The site on SdhE, a bacterial FAD assembly factor, poses a mixed chemical problem: its largely helical surface sets aromatic and aliphatic side chains among acidic and basic ones. A nanobody that covers the nonpolar patch also has to meet the charges around it. All structures and binding outcomes here are model predictions, and experiments might show something different.

Target sequence: MSASTRSSHGLDDRRKRLLFRCWHRGTKEMDFILGRFADAHIADLSEDEVVDLERLIELADPDLYNAFNDKIVLDPVYADGIFRRIKAFTGSGTPA

Starting nanobody: EVQLVESGGGLVQPGRSLTLSCAASGFPVSENFMTWYRQAPGKQRELVAFIVNKYTYEADSVKGRFTISRDNAKNSIYLQMNSLRPEDTALYYCAAHLLSPHSDHRNSHYWGQGTQVTVSS

Modelled complex:
């Protein structure tokens, strides 16, 4: 059962690659939103949430940014659990 | 100002070890995404390893041979390179990715100048 120990600090390579992608979106705004969320939560996402996050980050940065700032509404397939979880984490539509 | 200074490269024989260092200034390495890349002549730059928060990653081509680490007191990251092979010959770059808390349009990605590693008989 060494699969859980093949990554340092308990992450598998899929989650490590997802962490890298979240930090390296290409715009400062999306790097900040996704990178901070991934830092905090990459280890506690469910397998379904990992799949959902991988799908969400395939959207273009302008669409994601506008959705997080309440300028547009995403298709429900993207605006489900993981999107709401990220939005709640960052307060990207209403900064504290 | 952000600066990254790599050192520790050189000419080594196959099977030997080498430790690369990257000293950072202008930001704390402990709070940011730090990466080693390499680029051999005529090839694309490739990811070698990264460290962020408590997580480390080494690429498949070097896994088990290379280890990334961080020393927060020296504000530095390292790449321990064991069992070196001729195909590890490349210019090795340290890179940093800094997150901005605001909609600041300044560059968030920084590179060092690189340190050459040559593995040859």
């Amino acid at each position: 059962m060494s699969a859980s120990t093949r990554s340092s600090h308990g992450l598998d390579d899929r989650r490590k690659r997802l962490l890298f992608r979240c930090w390296h979106r290409g715009t400062k705004e999306m790097d900040f939103i996704l990178g901070r969320f991934a830092d905090a939560h990459i280890a506690d996402l469910s397998e379904d949430e990992v799949v959902d996050l991988e799908r969400l980050i395939e959207l273009a940065d302008p669409d994601l940014y506008n959705a997080f700032n309440d300028k547009i509404v995403l298709d429900p397939v993207y605006a489900d659990g993981i999107f709401r979880r990220i939005k709640a984490f960052t307060g990207s539509g209403t900064p504290a | 100002e952000v600066q990254l200074v790599e050192s520790g490269g050189g000419l080594v024989q196959p099977g030997r070890s080498l430790t690369l260092s990257c000293a950072a200034s202008g930001f704390p390495v402990s709070e940011n995404f730090m990466t080693w890349y390499r680029q051999a002549p005529g090839k694309q730059r490739e990811l070698v390893a990264f460290i962020v928060n408590k997580y480390t990653y080494e690429a498949d081509s070097v896994k088990g041979r290379f280890t990334i680490s961080r020393d927060n007191a020296k504000n530095s990251i390292y790449l321990q390179m064991n069992s070196l092979r001729p195909e590890d010959t490349a210019l090795y770059y340290c890179a940093a990715h800094l997150l901005s808390p605001h909609s600041d349009h300044r560059n968030s990605h920084y590179w060092g100048q690189g340190t050459q590693v040559t593995v040859s008989s």

Numbering is sequential along each chain, with no antibody scheme applied. Initially, binder Phe33, Leu47, Phe50 and Val52 cover the patch formed by target Leu19, Phe20 and Trp23, while CDR3 reaches target Lys28, Asp31 and Phe32. Each variant is built on the best design so far, called the parent sequence.

## Variant 1: N32I and Y55R

In the model, this pair of substitutions seems to hurt binding badly. Binder Asn32 has no stable partner, whereas Tyr55 in CDR2 lies against target His9, Leu11 and Ile42. The variant cannot be placed reliably. Arginine may be a poor match for that largely nonpolar surface, though N32I could also contribute.

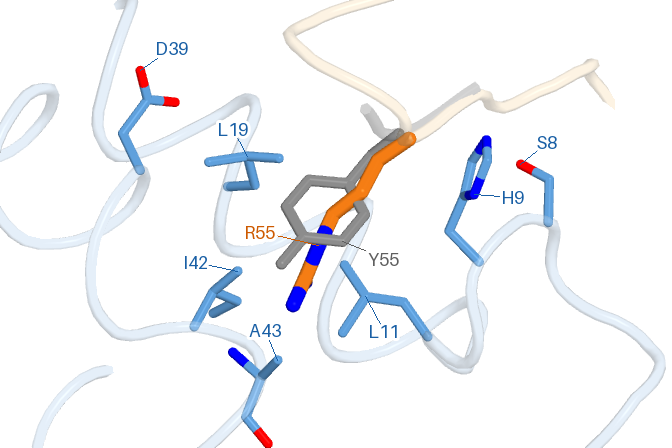
Y55R overlaid on the parent pose near target His9, Leu11 and Ile42, with the old side chain gray, the new one orange and target residues blue. Here and below, any dashes link polar atoms that lie close in one sampled model; the description keeps to bonds found in a majority of the models.

## Variant 2: H97W and P101F

Benchmarked against the parent sequence, this variant ranks far lower for predicted binding. Binder His97 hydrogen bonds to target Asp31 and the Trp23 backbone, and binder Pro101 rests on target Phe32. With both enlarged, no dependable binding mode emerges. Crowding and lost hydrogen bonds are plausible causes.

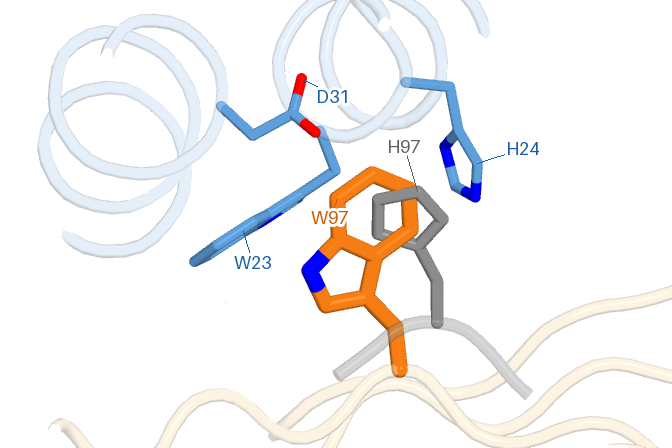
H97W beside target Trp23, His24 and Asp31.

## Variant 3: L99I

The L99I variant shows reduced binding in the prediction. Leu99 in CDR3 spans target Trp23, Asp31, Phe32, Gly35 and Arg36, but isoleucine keeps only Trp23. Binder Val52 also leaves that tryptophan, and binder Arg106 loses its backbone hydrogen bond with target Lys28. Since the side chains are isomers, shape is the likely issue: isoleucine branches closer to the backbone.

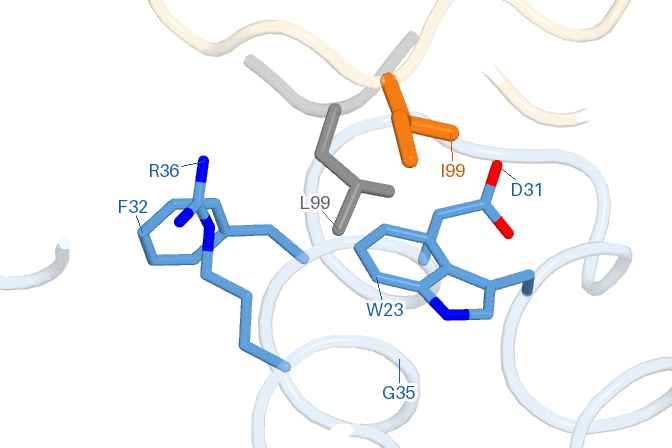
L99I among target Trp23, Asp31, Phe32, Gly35 and Arg36.

## Variant 4: F33L and L99Y

With F33L and L99Y installed, the nanobody is expected to be a much weaker binder. Phe33 in CDR1 covers target Leu19, Phe20, Trp23 and His24, sharing the tryptophan with binder Leu99. The model finds no convincing pose after the substitutions. Shrinking one side chain while enlarging the other may upset this packing, but their effects cannot be separated.

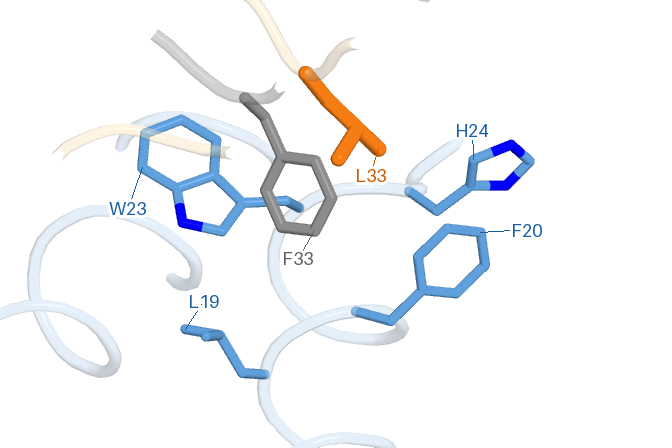
F33L against target Leu19, Phe20, Trp23 and His24.

## Variant 5: H97Q and S108D

These CDR3 substitutions appear to weaken modelled binding severely. In the parent sequence, His97 bonds to target Asp31 and Ser108 touches target Lys28. The variant's placement is too uncertain to assign contacts. An aspartate could pair with that lysine, but it may also be repelled by Asp31, while glutamine gives up the histidine ring.

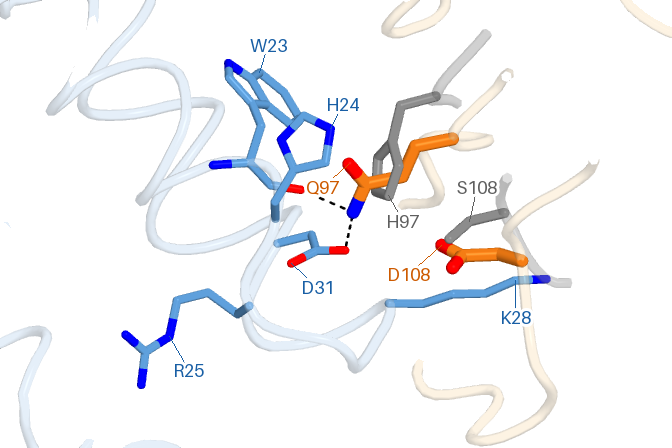
H97Q and S108D near target Trp23, His24, Lys28 and Asp31.

## Variant 6: Y57F

Compared with the parent sequence, Y57F ranks higher for predicted binding and is carried forward. This CDR2 ring stays against target Asp13 and Lys16 and now also meets Arg17. Removing the hydroxyl may let it settle better along the aliphatic stems of the basic residues. Elsewhere, binder Ser108 gains a hydrogen bond to target Asp31, while binder Arg106 loses its bond to target Lys28.

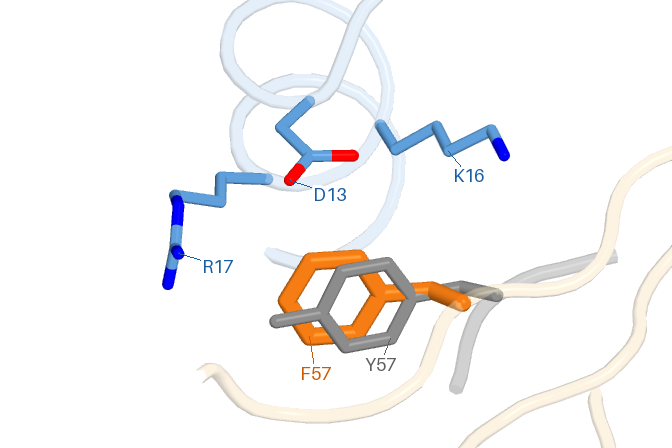
Y57F alongside target Asp13, Lys16 and Arg17.

## Variant 7: T56Q and F57D

This variant shows sharply reduced computed binding. Binder Thr56 makes a backbone hydrogen bond with target Lys16, next to the binder's Phe57 ring. No reliable complex forms in the model once both are replaced. Aspartate removes the ring's packing surface and may repel target Asp13, although T56Q could share responsibility.

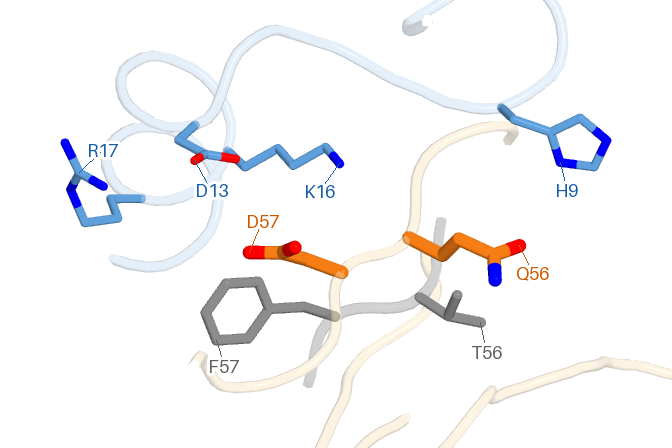
F57D and T56Q near target His9, Asp13, Lys16 and Arg17.

## Variant 8: V52H and H97K

With V52H and H97K in place, the nanobody is predicted to bind better, and both are kept. In CDR2, His52 retains valine's contact with target Leu19 and hydrogen bonds to Asp39, leaving Trp23. In CDR3, Lys97 stays on target Trp23 and trades histidine's hydrogen bonds for a salt bridge to Asp31. Pairing with these carboxylates apparently outweighs some lost packing by binder Phe33 and Leu99, though neither substitution can be credited alone.

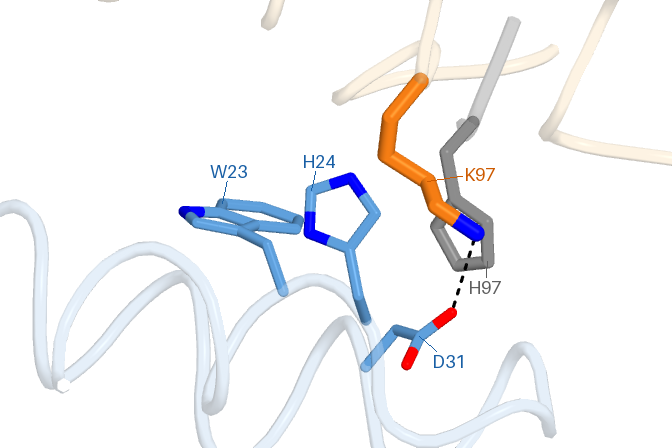
H97K beside target Trp23, His24 and Asp31.

## Variant 9: F50E and K54Q

This CDR2 pair seems to do great harm to predicted binding. Binder Phe50 lies on target Lys16 and Phe20, and binder Lys54 has a backbone hydrogen bond with target His9. The variant has no trustworthy pose. Burying a carboxylate against Phe20 probably costs more than attraction to Lys16 could repay.

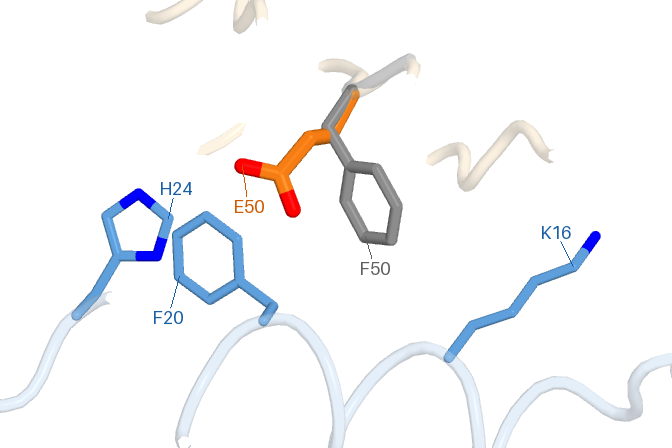
F50E overlaid on the parent pose near target Lys16, Phe20 and His24.

## Variant 10: F50E and N53Y

Set against the parent sequence, this variant ranks far lower for modelled binding. Binder Asn53 only grazes target Asp39, so the main packing at stake is again that of binder Phe50. The pose is again unresolved. Two failures sharing F50E point toward the glutamate, without isolating it.

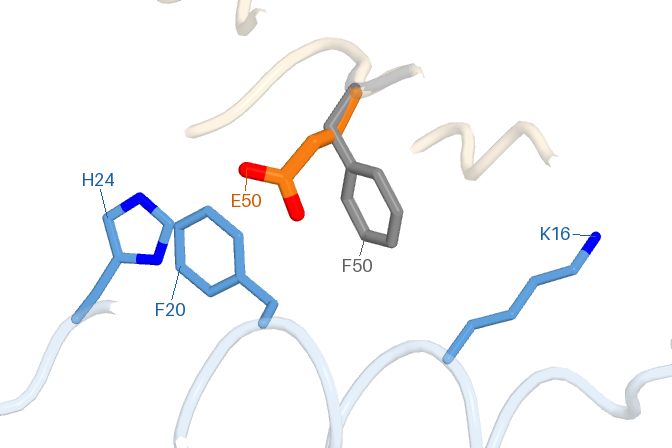
F50E from this variant, superposed on the parent pose by target Lys16, Phe20 and His24.

## Variant 11: Y55I and P101L

The variant shows essentially unchanged predicted binding and is not adopted. Binder Ile55 keeps tyrosine's contacts with target Leu11 and Leu19, exchanging His9 for Lys16. Binder Leu101 rests on target Phe32 as proline does. Aliphatic side chains seem adequate at both positions, even though binder Lys54 loses its backbone bond.

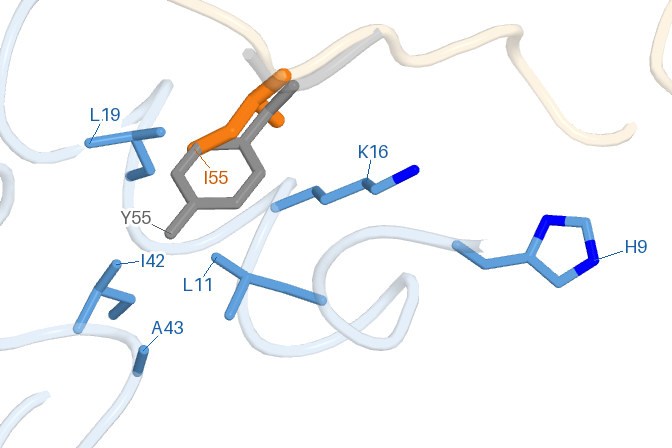
Y55I among target His9, Leu11, Lys16 and Leu19.

## Variant 12: H52G and L99I

Carrying H52G and L99I, the nanobody is expected to bind far more weakly. Glycine gives up the packing on target Leu19 and the hydrogen bond to Asp39, and the binder's framework Tyr37 loses target Phe20. Binder Ile99 still touches target Trp23. The missing histidine probably matters, but L99I is also unfavorable alone in the starting design.

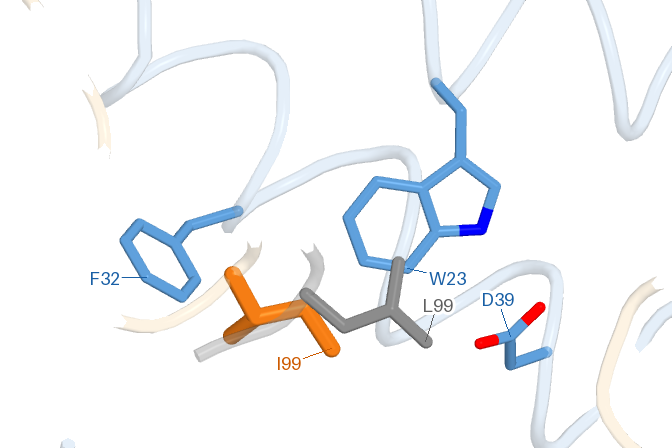
L99I near target Trp23, Phe32 and Asp39.

## Variant 13: H52F and S108D

Together, these substitutions appear to cut computed binding steeply. Binder Phe52 contacts target Leu19, Trp23 and Asp39 but cannot supply histidine's hydrogen bond, although binder Asn53 picks one up with Asp39. Binder Asp108 presses on target Lys28, where serine only brushes it, and sits close to target Asp31. Repulsion there and a nonpolar ring against Asp39 may both contribute.

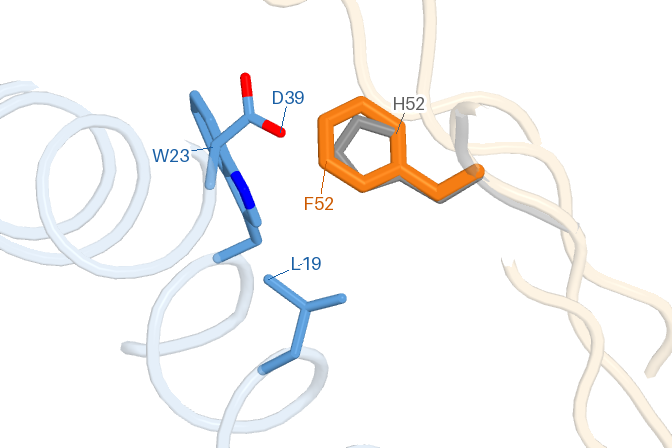
H52F against target Leu19, Trp23 and Asp39.

## Variant 14: K97F and S100E

Relative to the parent sequence, this variant ranks lower for predicted binding. Binder Phe97 lies against target Trp23, Asp31 and Phe32, but the salt bridge is gone. Binder Glu100, replacing a serine with no steady partner, only skims target Phe32 and Arg36. Aromatic packing seems not to make up for the ion pair.

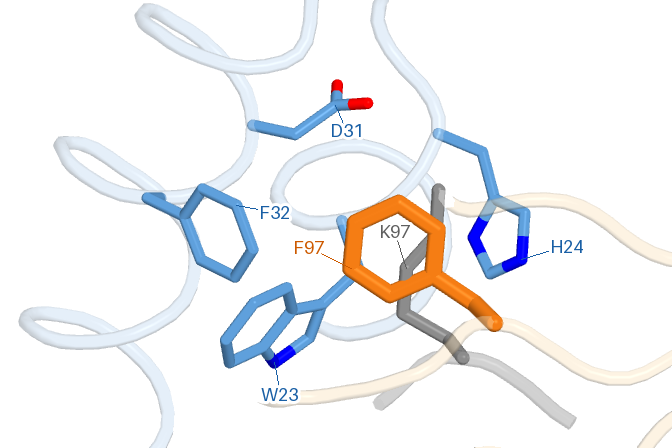
K97F among target Trp23, His24, Asp31 and Phe32.

## Variant 15: K54I and S108N

This variant shows improved binding in the model and becomes the parent sequence. Binder Asn108 turns serine's marginal contacts into packing on target Lys28 and a hydrogen bond to Asp31, which binder Lys97 now also lies against. Binder Ile54 gives up target His9 and scarcely reaches Arg6. The contacts suggest that the neutral amide helps, but the substitutions are not tested separately.

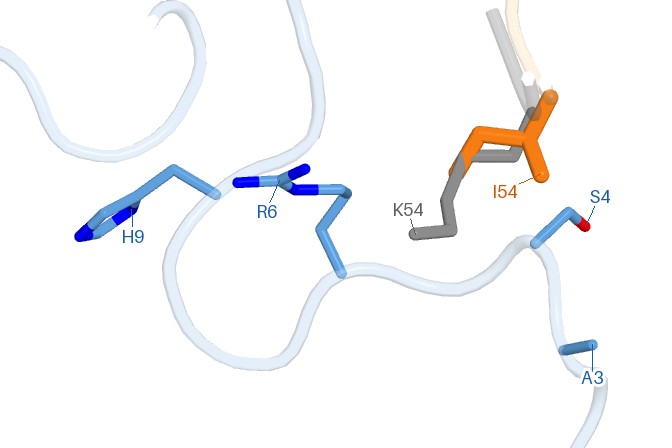
K54I near target Ala3, Ser4, Arg6 and His9.

## Variant 16: F33I

With F33I installed, the nanobody is predicted to be a roughly equivalent binder, so Phe33 stays. Isoleucine reaches the same target residues, Phe20, Trp23 and His24. Binder Thr35 replaces Tyr37 against target Phe20, while binder His52 and Lys97 lose some packing. An aromatic ring appears dispensable here.

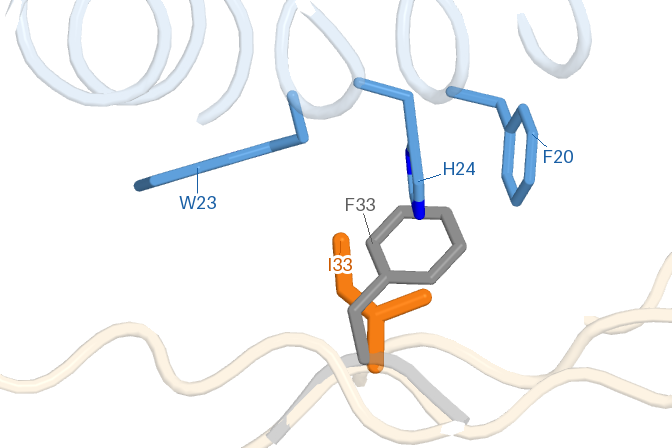
F33I by target Phe20, Trp23 and His24, with the old binder overlaid on the new pose.

## Variant 17: K97Q

The K97Q substitution seems to hurt predicted binding. Glutamine hydrogen bonds to target Asp31 and the Trp23 backbone, but loses the salt bridge and the packing on target His24. Binder Asn108 also loses its bond to Asp31. This single substitution suggests that a positive charge serves the position better than a neutral donor.

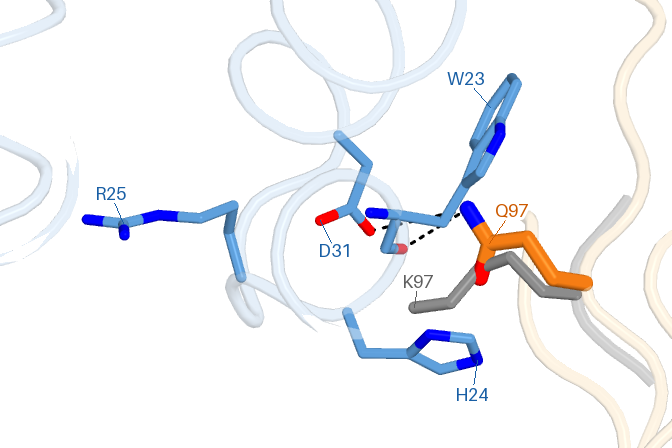
K97Q beside target Trp23, His24, Arg25 and Asp31.

## What the predictions favor

The best design combines V52H, K54I, Y57F, H97K and S108N. Its predicted binding is far better than that of the start, and its interface is modelled with confidence.

Final sequence: EVQLVESGGGLVQPGRSLTLSCAASGFPVSENFMTWYRQAPGKQRELVAFIHNIYTFEADSVKGRFTISRDNAKNSIYLQMNSLRPEDTALYYCAAKLLSPHSDHRNNHYWGQGTQVTVSS

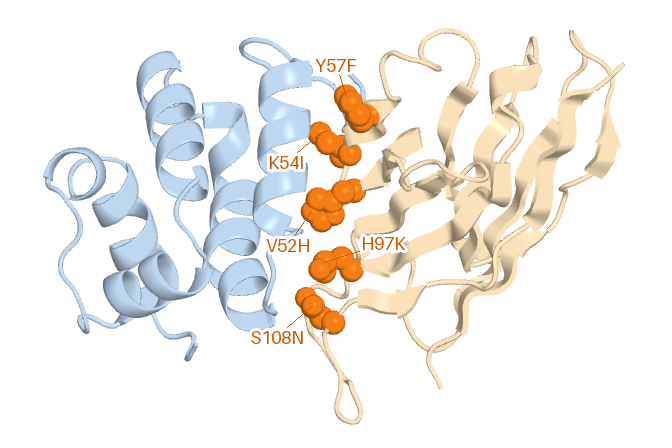
The final complex, with the target pale blue, the binder pale orange and side chains that differ from the start as orange spheres.

The predictions favor a nonpolar center with polar partners for the target's acids. Binder positions 33 and 50, supported by framework Tyr37 and Leu47, cover target Phe20. Phenylalanine or isoleucine serves at 33, and phenylalanine is best retained at 50. Leucine is preferred at binder position 99, against target Trp23, and phenylalanine at 57, along target Lys16 and Arg17. Binder positions 55 and 101 tolerate aliphatic replacements.

Target Asp31 is best met by lysine at binder position 97 together with asparagine at 108, and target Asp39 by a side chain at 52 that both packs and hydrogen bonds, as histidine does. Of these three preferences, only the lysine is supported by a single substitution.

The predictions disfavor isoleucine at binder position 99 and removing the charge at 97. On the less direct evidence of paired substitutions, they also argue against acids at 50, 57 and 108, arginine at 55, glycine or phenylalanine at 52, and bulky aromatics at 97 or 99.